Tuning a nanobody against a DUF1918 protein

The target is a DUF1918 domain-containing protein from Micrococcaceae: MPVDKNTVVHSCHELTAGDEIVARSMGSLVHRGRVAERVPDHGLFWIMDELSGGRRLLDMSDLEIVRVPSAAIPANTNTEQTAD

The starting nanobody, numbered sequentially along its chain, is: QVQLQESGGGLVQAGGSLRLSCAVSGSTFGILSYDWYRQAPGKQRELVASLLVGDIEFYADSVKGRFTITRDNAKNTVYLQMNSLKPEDTAVYYCHAEQRPRGLPGYTDDYWGQGTQVTVSS

The predicted pose of the binder on its target:
């Protein structure tokens, strides 16, 4: 079986609730967390941010988003709702 | 930077309505969202409703169909209209904003009001 590797995400439509991501701005890591809700048509999504410890709204136009393999972090977070 | 002040909380019987207000002052440059959170005693703070850029509305499942978030630009005020209130809606309600600081692409800051108590009696 092929081994999953880190994947650059180019569209919010590629994200799924529970995905673990790293966000970079100008090459520096600025956020890391698990995707909660998404607003794909506007390039916005929430994460549970591991670095700040809270919920954070991210704008993909400002960030390089990289999906990391979920086996490294538990995927067991409840999501209360999905935005369209 | 933005500053937020809630009002409109109080005691109401189940089935009743309240409208919360959040007065917005200071610089609104870079606002991504205005949000209402609530926290009941002994529970974690939870998102109730959001008004994002582009006037996109988002609601927690527990309040869909009963609560409405709106904004009046002329008054610089964000509202939460709460209808068909239930005892489980009892909480301190907080106004919140996420705002992008100037010159720091990809970063956001969180701003909170002081909270307003809503108590729903059966």
């Amino acid at each position: 079986m092929p081994v999953d590797k880190n994947t650059v995400v180019h569209s919010c439509h590629e994200l799924t609730a529970g995905d673990e991501i790293v966000a970079r701005s100008m090459g520096s890591l600025v956020h890391r967390g698990r995707v909660a809700e998404r607003v794909p048509d506007h390039g916005l999504f929430w994460i549970m941010d591991e670095l700040s410890g809270g919920r954070r709204l991210l704008d993909m136009s400002d960030l390089e988003i990289v999906r990391v393999p979920s086996a490294a972090i538990p995927a067991n977070t409840n999501t209360e709702q999905t935005a369209d | 930077q933005v500053q937020l002040q809630e009002s409109g909380g109080g005691l109401v019987q189940a089935g009743g309505s309240l409208r919360l207000s959040c007065a917005v002052s200071g610089s609104t440059f870079g606002i991504l969202s205005y949000d209402w959170y609530r926290q009941a005693p002994g529970k974690q703070r939870e998102l109730v409703a959001s008004l994002l850029v582009g006037d996109i509305e988002f609601y927690a499942d527990s309040v869909k169909g009963r609560f409405t978030i709106t904004r009046d630009n002329a008054k610089n005020t964000v509202y939460l209209q709460m209808n068909s209130l239930k005892p489980e809606d009892t909480a301190v309600y907080y106004c919140h904003a996420e705002q992008r600081p100037r010159g720091l692409p990809g970063y956001t800051d969180d701003y909170w009001g002081q909270g307003t108590q809503v108590t729903v009696s059966s």

All structures and binding outcomes here are computed predictions, with no experiments behind them.

With L32F in place, the binder is predicted to underperform the starting design. Its Leu32, in CDR1, rests against the target's Leu57, and the mutant cannot be placed reliably on the target. Phenylalanine is also hydrophobic, so the trouble may be its larger, rigid ring. Leucine stays.

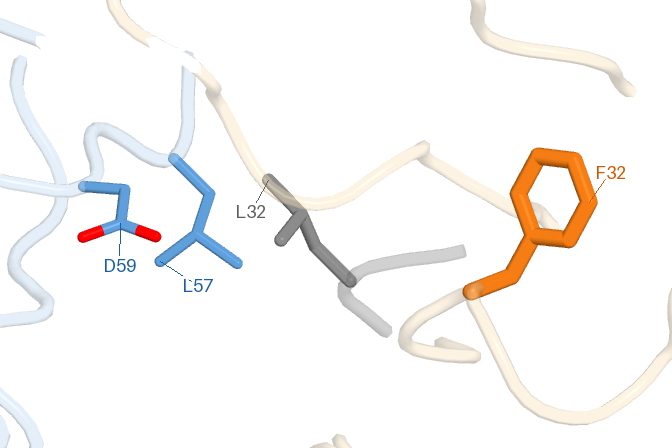
L32F overlaid on the earlier pose, with the old side chain in gray, the new one in orange, and target Leu57 and Asp59 in blue. In every panel, a dashed line is a polar contact in that particular model; a bond that most other predictions lack is treated as absent in the text.

The L32M/R100K/T108W mutant is expected to bind about as tightly as the starting design. Met32 still meets target Leu57, and Lys100 keeps arginine's salt bridges to target Asp59 and Asp62. Trp108 trades threonine's hydrogen bonds with target Arg56 for packing against that residue and Leu58, while the binder's Glu98 stops packing against target Leu57. Gains and losses may cancel, and none of the swaps is kept.

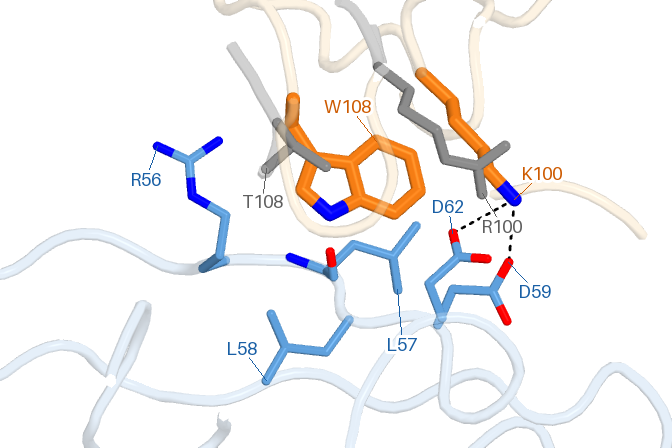
T108W and R100K beside target Arg56, Leu57, Leu58, Asp59 and Asp62.

According to the structural model, Y59I leaves binding essentially unaffected. Neither tyrosine nor isoleucine at this CDR2 position makes lasting contact with the target, which probably explains the indifference. Tyrosine stays.

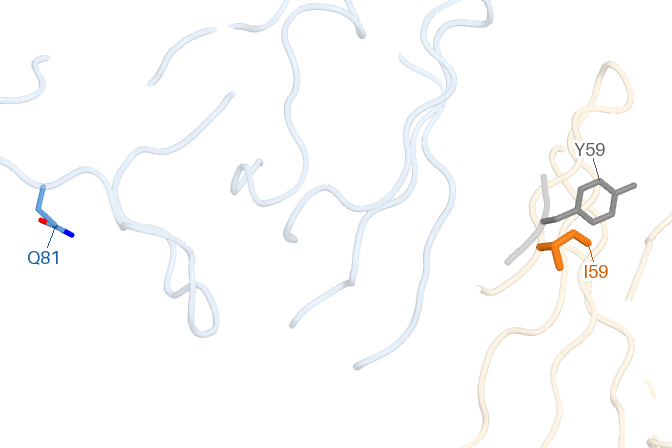
Y59I, shown with target Gln81.

With S50I/V53T/Y107N, predicted binding comes out weaker than for the starting design. Beforehand, the binder's Ser50 lies against target Trp46, Val53 grazes target His42 and Leu44, and Tyr107 leans on target Val30. The mutant has no dependable pose and is dropped. Losing an aromatic ring beside a valine could hurt, but any of the swaps might be responsible.

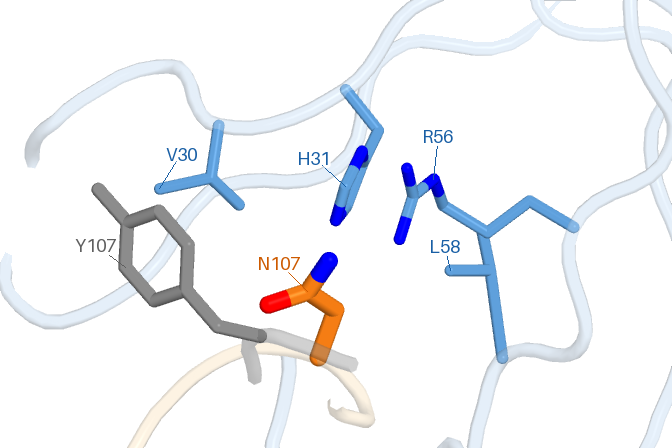
Y107N with target Val30, His31, Arg56 and Leu58.

With V53K in place, the binder is predicted to outperform the starting design by a wide margin. Where valine only skimmed the surface, this CDR2 lysine lies along target Leu44 and Asp59 and forms a salt bridge with the aspartate. Lysine seems well suited to the spot, offering a hydrocarbon stem to the leucine and a positive tip to the acid. The pose shifts, and the binder's Ile56 loses contact with target Val39. This mutant becomes the working design.

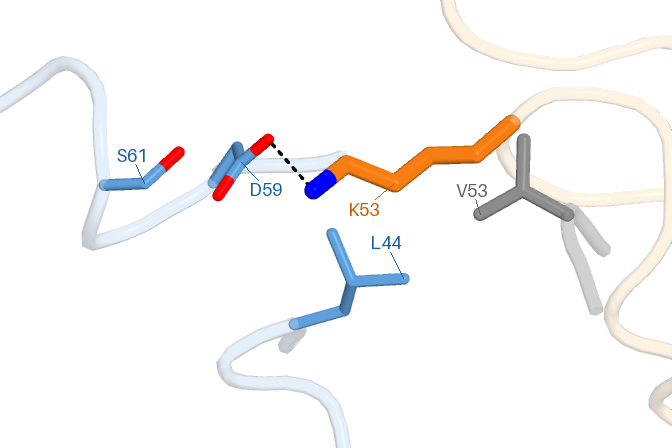
V53K next to target Leu44, Asp59 and Ser61.

The modelled complex between the target and the P105Y mutant is about as tight as the working design's. In CDR3, Pro105 makes a backbone hydrogen bond to target Ser25, whereas tyrosine merely brushes target Ser25 and Val30. The binder's Ser50 picks up packing against target Trp46, perhaps offsetting the loss. Proline is retained.

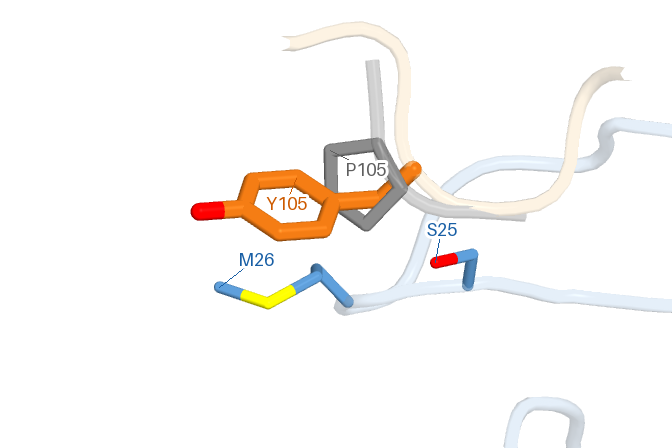
P105Y near target Ser25 and Met26.

According to the model, E98D decreases binding. The binder's Glu98, in CDR3, lies against target Arg56 and Leu57 and hydrogen bonds to the Leu57 backbone. Aspartate keeps only the Leu57 packing. It has the same charge but is one carbon shorter, which suggests that reach matters here. The swap is discarded.

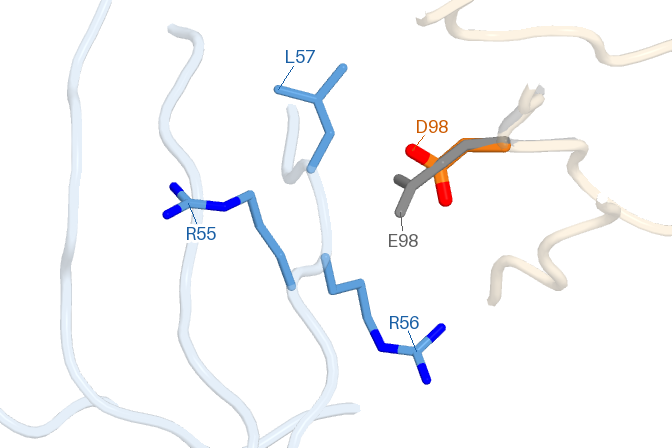
E98D alongside target Arg55, Arg56 and Leu57.

With L32V/I56M/F58E, computed binding comes out far weaker than for the working design, which stays as it is. The original side chains all touch the target: Leu32 at Leu57, Ile56 at His42, and Phe58 at Glu37 and Trp46. No trustworthy pose emerges for the mutant. Replacing a ring with a negative charge beside target Glu37 looks unfavorable, though the swaps cannot be judged separately here.

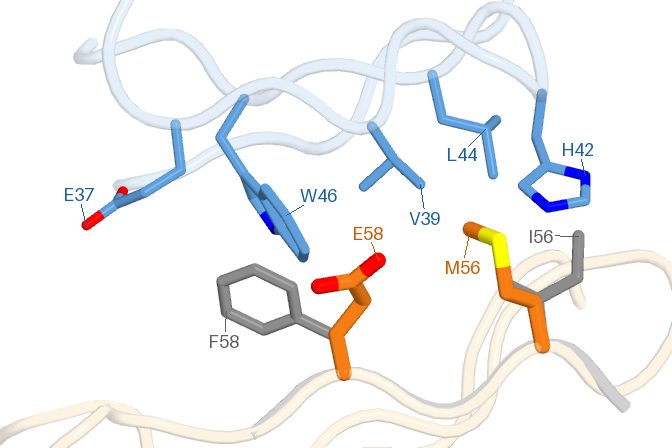
I56M and F58E overlaid on the earlier pose, with target Glu37, Val39, His42, Leu44 and Trp46.

With L52F in place, the binder is predicted to fall far short of the working design. Its Leu52, in CDR2, nestles among target Leu44, Trp46 and Leu57, and with phenylalanine the model finds no convincing arrangement. That hydrophobic patch probably fits leucine too closely to accept a bulkier ring, and leucine stays.

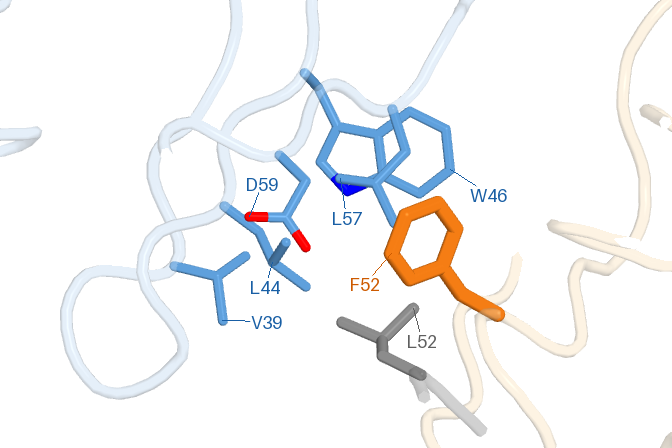
L52F among target Val39, Leu44, Trp46, Leu57 and Asp59.

The G106E mutant is expected to bind about as tightly as the working design. Glycine's backbone hydrogen bond to target His31 gives way to glutamate packing against target Val30. The binder's Pro105 takes over the His31 bond and meets target Leu63, and its Ser50 gains contact with target Trp46. Meanwhile, its Tyr107 leaves Val30 and its Thr108 loses a backbone hydrogen bond to target Arg56. The exchanges appear to balance, and the swap is not adopted.

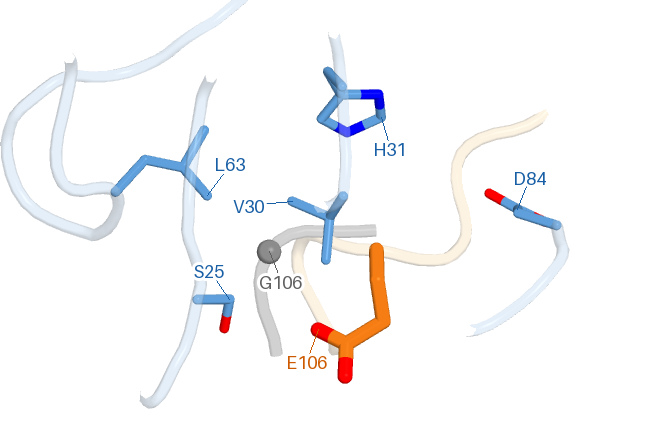
G106E with target Ser25, Val30, His31, Leu63 and Asp84.

In the structural model, G106T leaves binding much the same. Threonine also gives up the bond to target His31 and settles against target Val30, and the binder's Ser50 again gains target Trp46. This CDR3 position seems to have room for a side chain without profiting from one, so glycine remains.

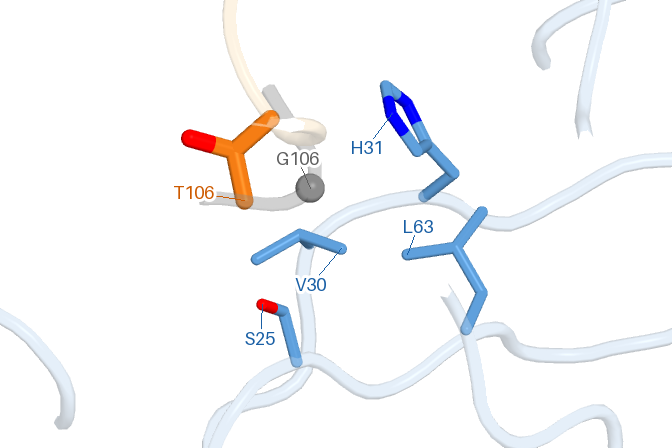
G106T with target Ser25, Val30, His31 and Leu63.

With I56K, predicted binding comes out weaker than for the working design. The binder's Ile56, in CDR2, sits against target His42, and lysine keeps that contact while also reaching target Val39. The contacts alone do not explain the loss. Isoleucine is kept.

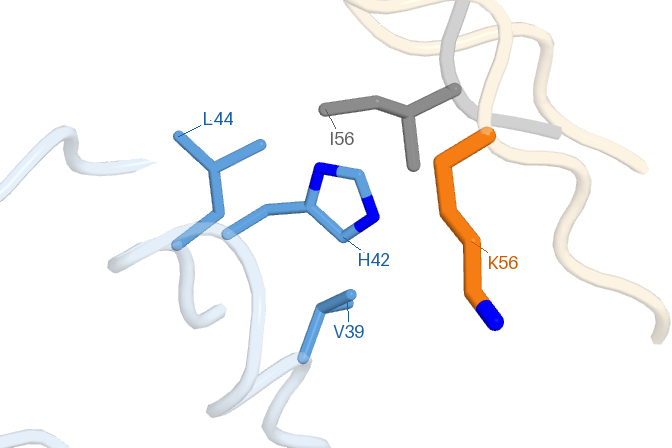
I56K beside target Val39, His42 and Leu44.

With F58T in place, the binder is predicted to underperform the working design badly. The ring of its Phe58 spans target Glu37 and Trp46, and the threonine mutant has no reliable placement. A small polar side chain probably cannot cover the same surface. The swap is rejected.

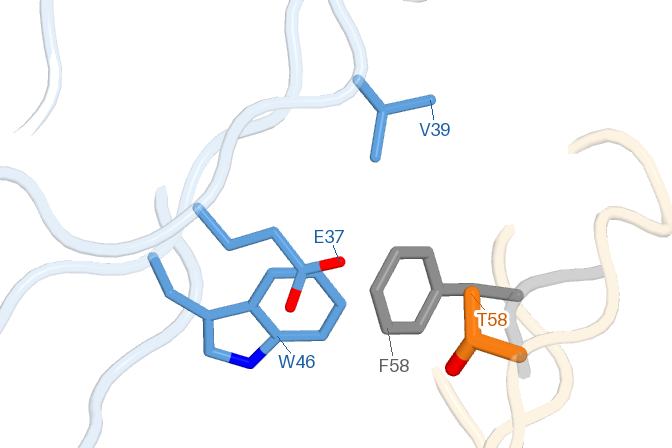
F58T near target Glu37, Val39 and Trp46.

The modelled complex with the L52K/K53R/E98V mutant is far less tight than the working design's, and its geometry is uncertain. Lys52 would bring a charge into the patch formed by target Leu44, Trp46 and Leu57, and the side chain of Val98 cannot hydrogen bond to the target's Leu57 backbone. Arg53 could in principle keep lysine's salt bridge to target Asp59. No single swap can be blamed, and all are dropped.

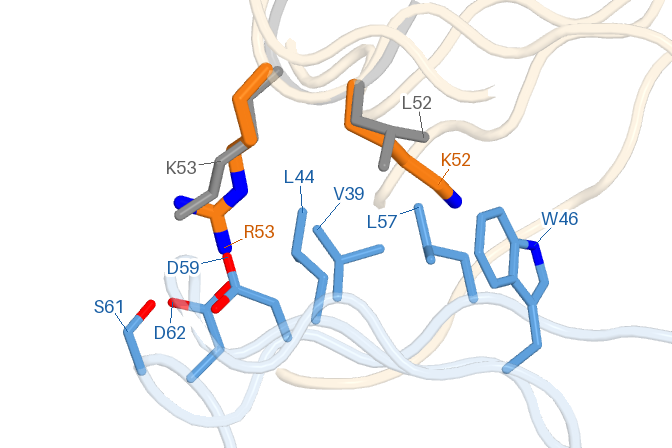
L52K and K53R overlaid on the earlier pose, with target Val39, Leu44, Trp46, Leu57, Asp59, Ser61 and Asp62.

According to the model, D110M greatly increases binding. The binder's Asp110, in CDR3, forms a salt bridge with target Arg56 in the starting complex, but in the working design it only grazes target Arg55 and Arg56. Methionine packs against Arg56. Arginine has a hydrocarbon stem and a flat face as well as a charge, and a flexible nonpolar partner may serve it better than a poorly placed acid. The swap joins V53K in the working design.

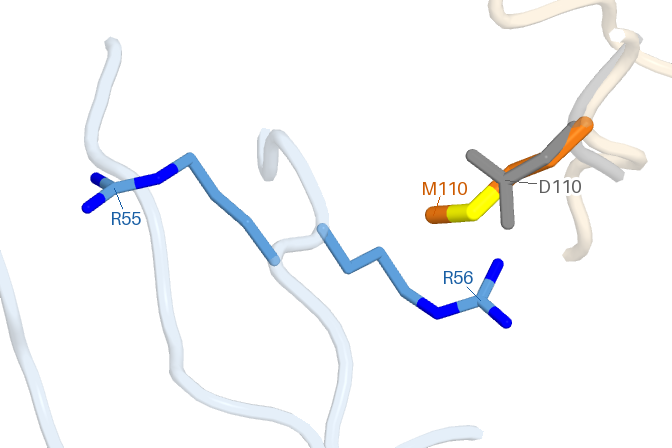
D110M next to target Arg55 and Arg56.

With I56M, computed binding comes out far weaker than for the working design. Methionine keeps isoleucine's contact with target His42 and adds target Leu44, but the binder's Lys53 stops packing against target Asp59. That disturbance may contribute. Since lysine also does poorly at position 56, the site may prefer a compact, branched side chain to a long, flexible one. Isoleucine stays.

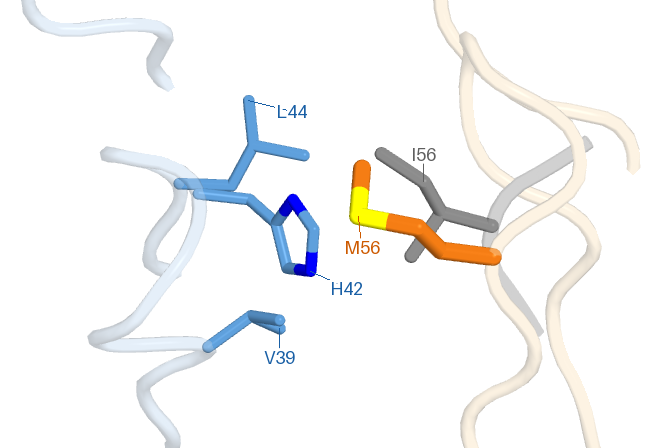
I56M beside target Val39, His42 and Leu44.

With F29S/F58W/E98Q in place, the binder is predicted to outperform the working design. Its position 29 makes no sustained target contact before or after. Trp58 offers a broader ring to phenylalanine's partners, target Glu37 and Trp46. Gln98 has glutamate's length without its charge, keeping the packing and backbone hydrogen bond with target Leu57 while giving up packing against target Arg56. The gain cannot be assigned to one swap, and all three are carried forward.

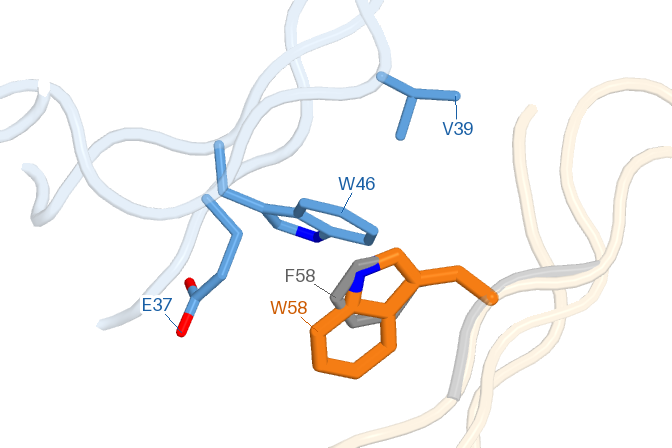
F58W near target Glu37, Val39 and Trp46.

The L32I/S33F/I56A mutant is expected to bind far less tightly than the working design. Before the swaps, the binder's Leu32 presses on target Leu57, Ser33 just reaches the same residue, and Ile56 meets target His42. Afterwards there is no credible pose to inspect. Crowding around Leu57 and lost packing at His42 are both plausible, and the mutant is set aside.

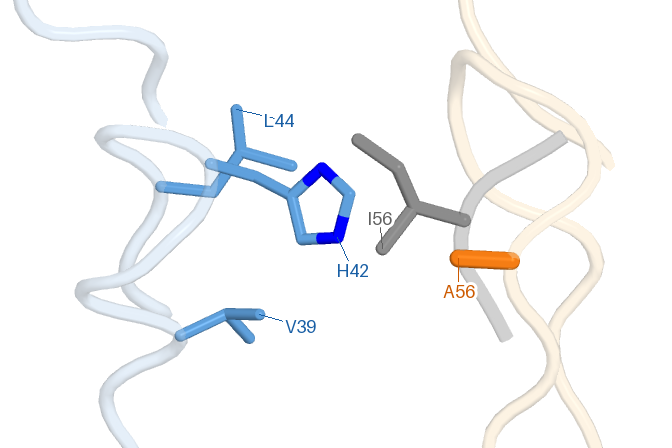
I56A beside target Val39, His42 and Leu44.

According to the structural model, R100L decreases binding. The binder's Arg100, in CDR3, forms salt bridges with target Asp59 and Asp62, whereas leucine makes only glancing contact with Asp62. The binder's Thr108 also loses its backbone hydrogen bond to target Arg56. Lysine preserves both bridges in the earlier combination, so positive charge is probably what counts. Arginine stays.

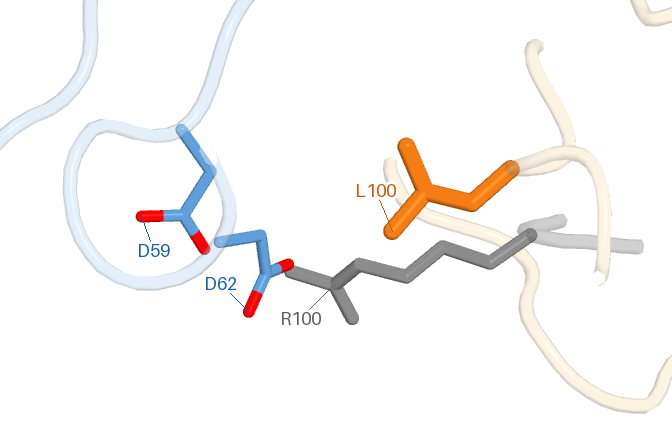
R100L with target Asp59 and Asp62.

The best design overall is F29S/V53K/F58W/E98Q/D110M, which has a confidently modelled interface and is predicted to bind far better than the starting nanobody: QVQLQESGGGLVQAGGSLRLSCAVSGSTSGILSYDWYRQAPGKQRELVASLLKGDIEWYADSVKGRFTITRDNAKNTVYLQMNSLKPEDTAVYYCHAQQRPRGLPGYTDMYWGQGTQVTVSS

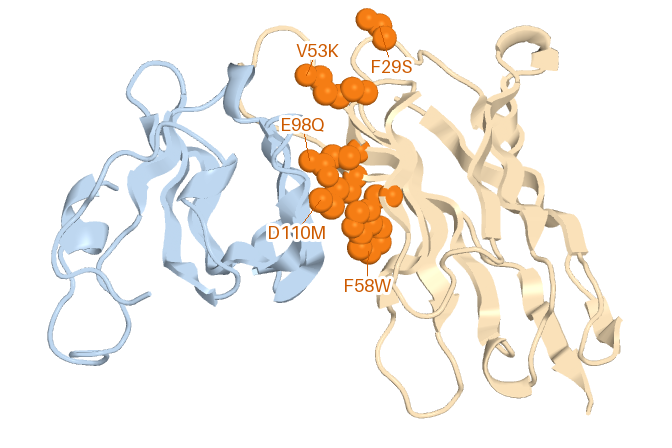
The whole final complex, with the target in pale blue, the binder in pale orange, and side chains that differ from the start as orange spheres.

The predictions favor a binder that combines close hydrophobic packing with well-placed positive charge. Around target Leu44, Trp46 and Leu57, that means leucines at binder positions 32 and 52 and an aromatic ring at 58, supported by the binder's Leu47 and Ser50. Facing target Asp59 and Asp62, it means lysine at binder position 53 and a basic residue at 100. Binder position 98 does best with a polar side chain long enough to reach the target's Leu57 backbone, 110 with methionine against target Arg56, and 56 with isoleucine against target His42. Binder residues 105 to 108 add hydrogen bonds and packing, with some freedom at 105 and 106.

The same predictions argue against bulky rings at binder positions 32 and 52, long flexible chains at 56, a small polar residue at 58, shortening 98, or removing the charge at 100. As position 56 shows, touching more of the target does not always improve predicted binding, so a new contact has to be weighed against the fit it replaces.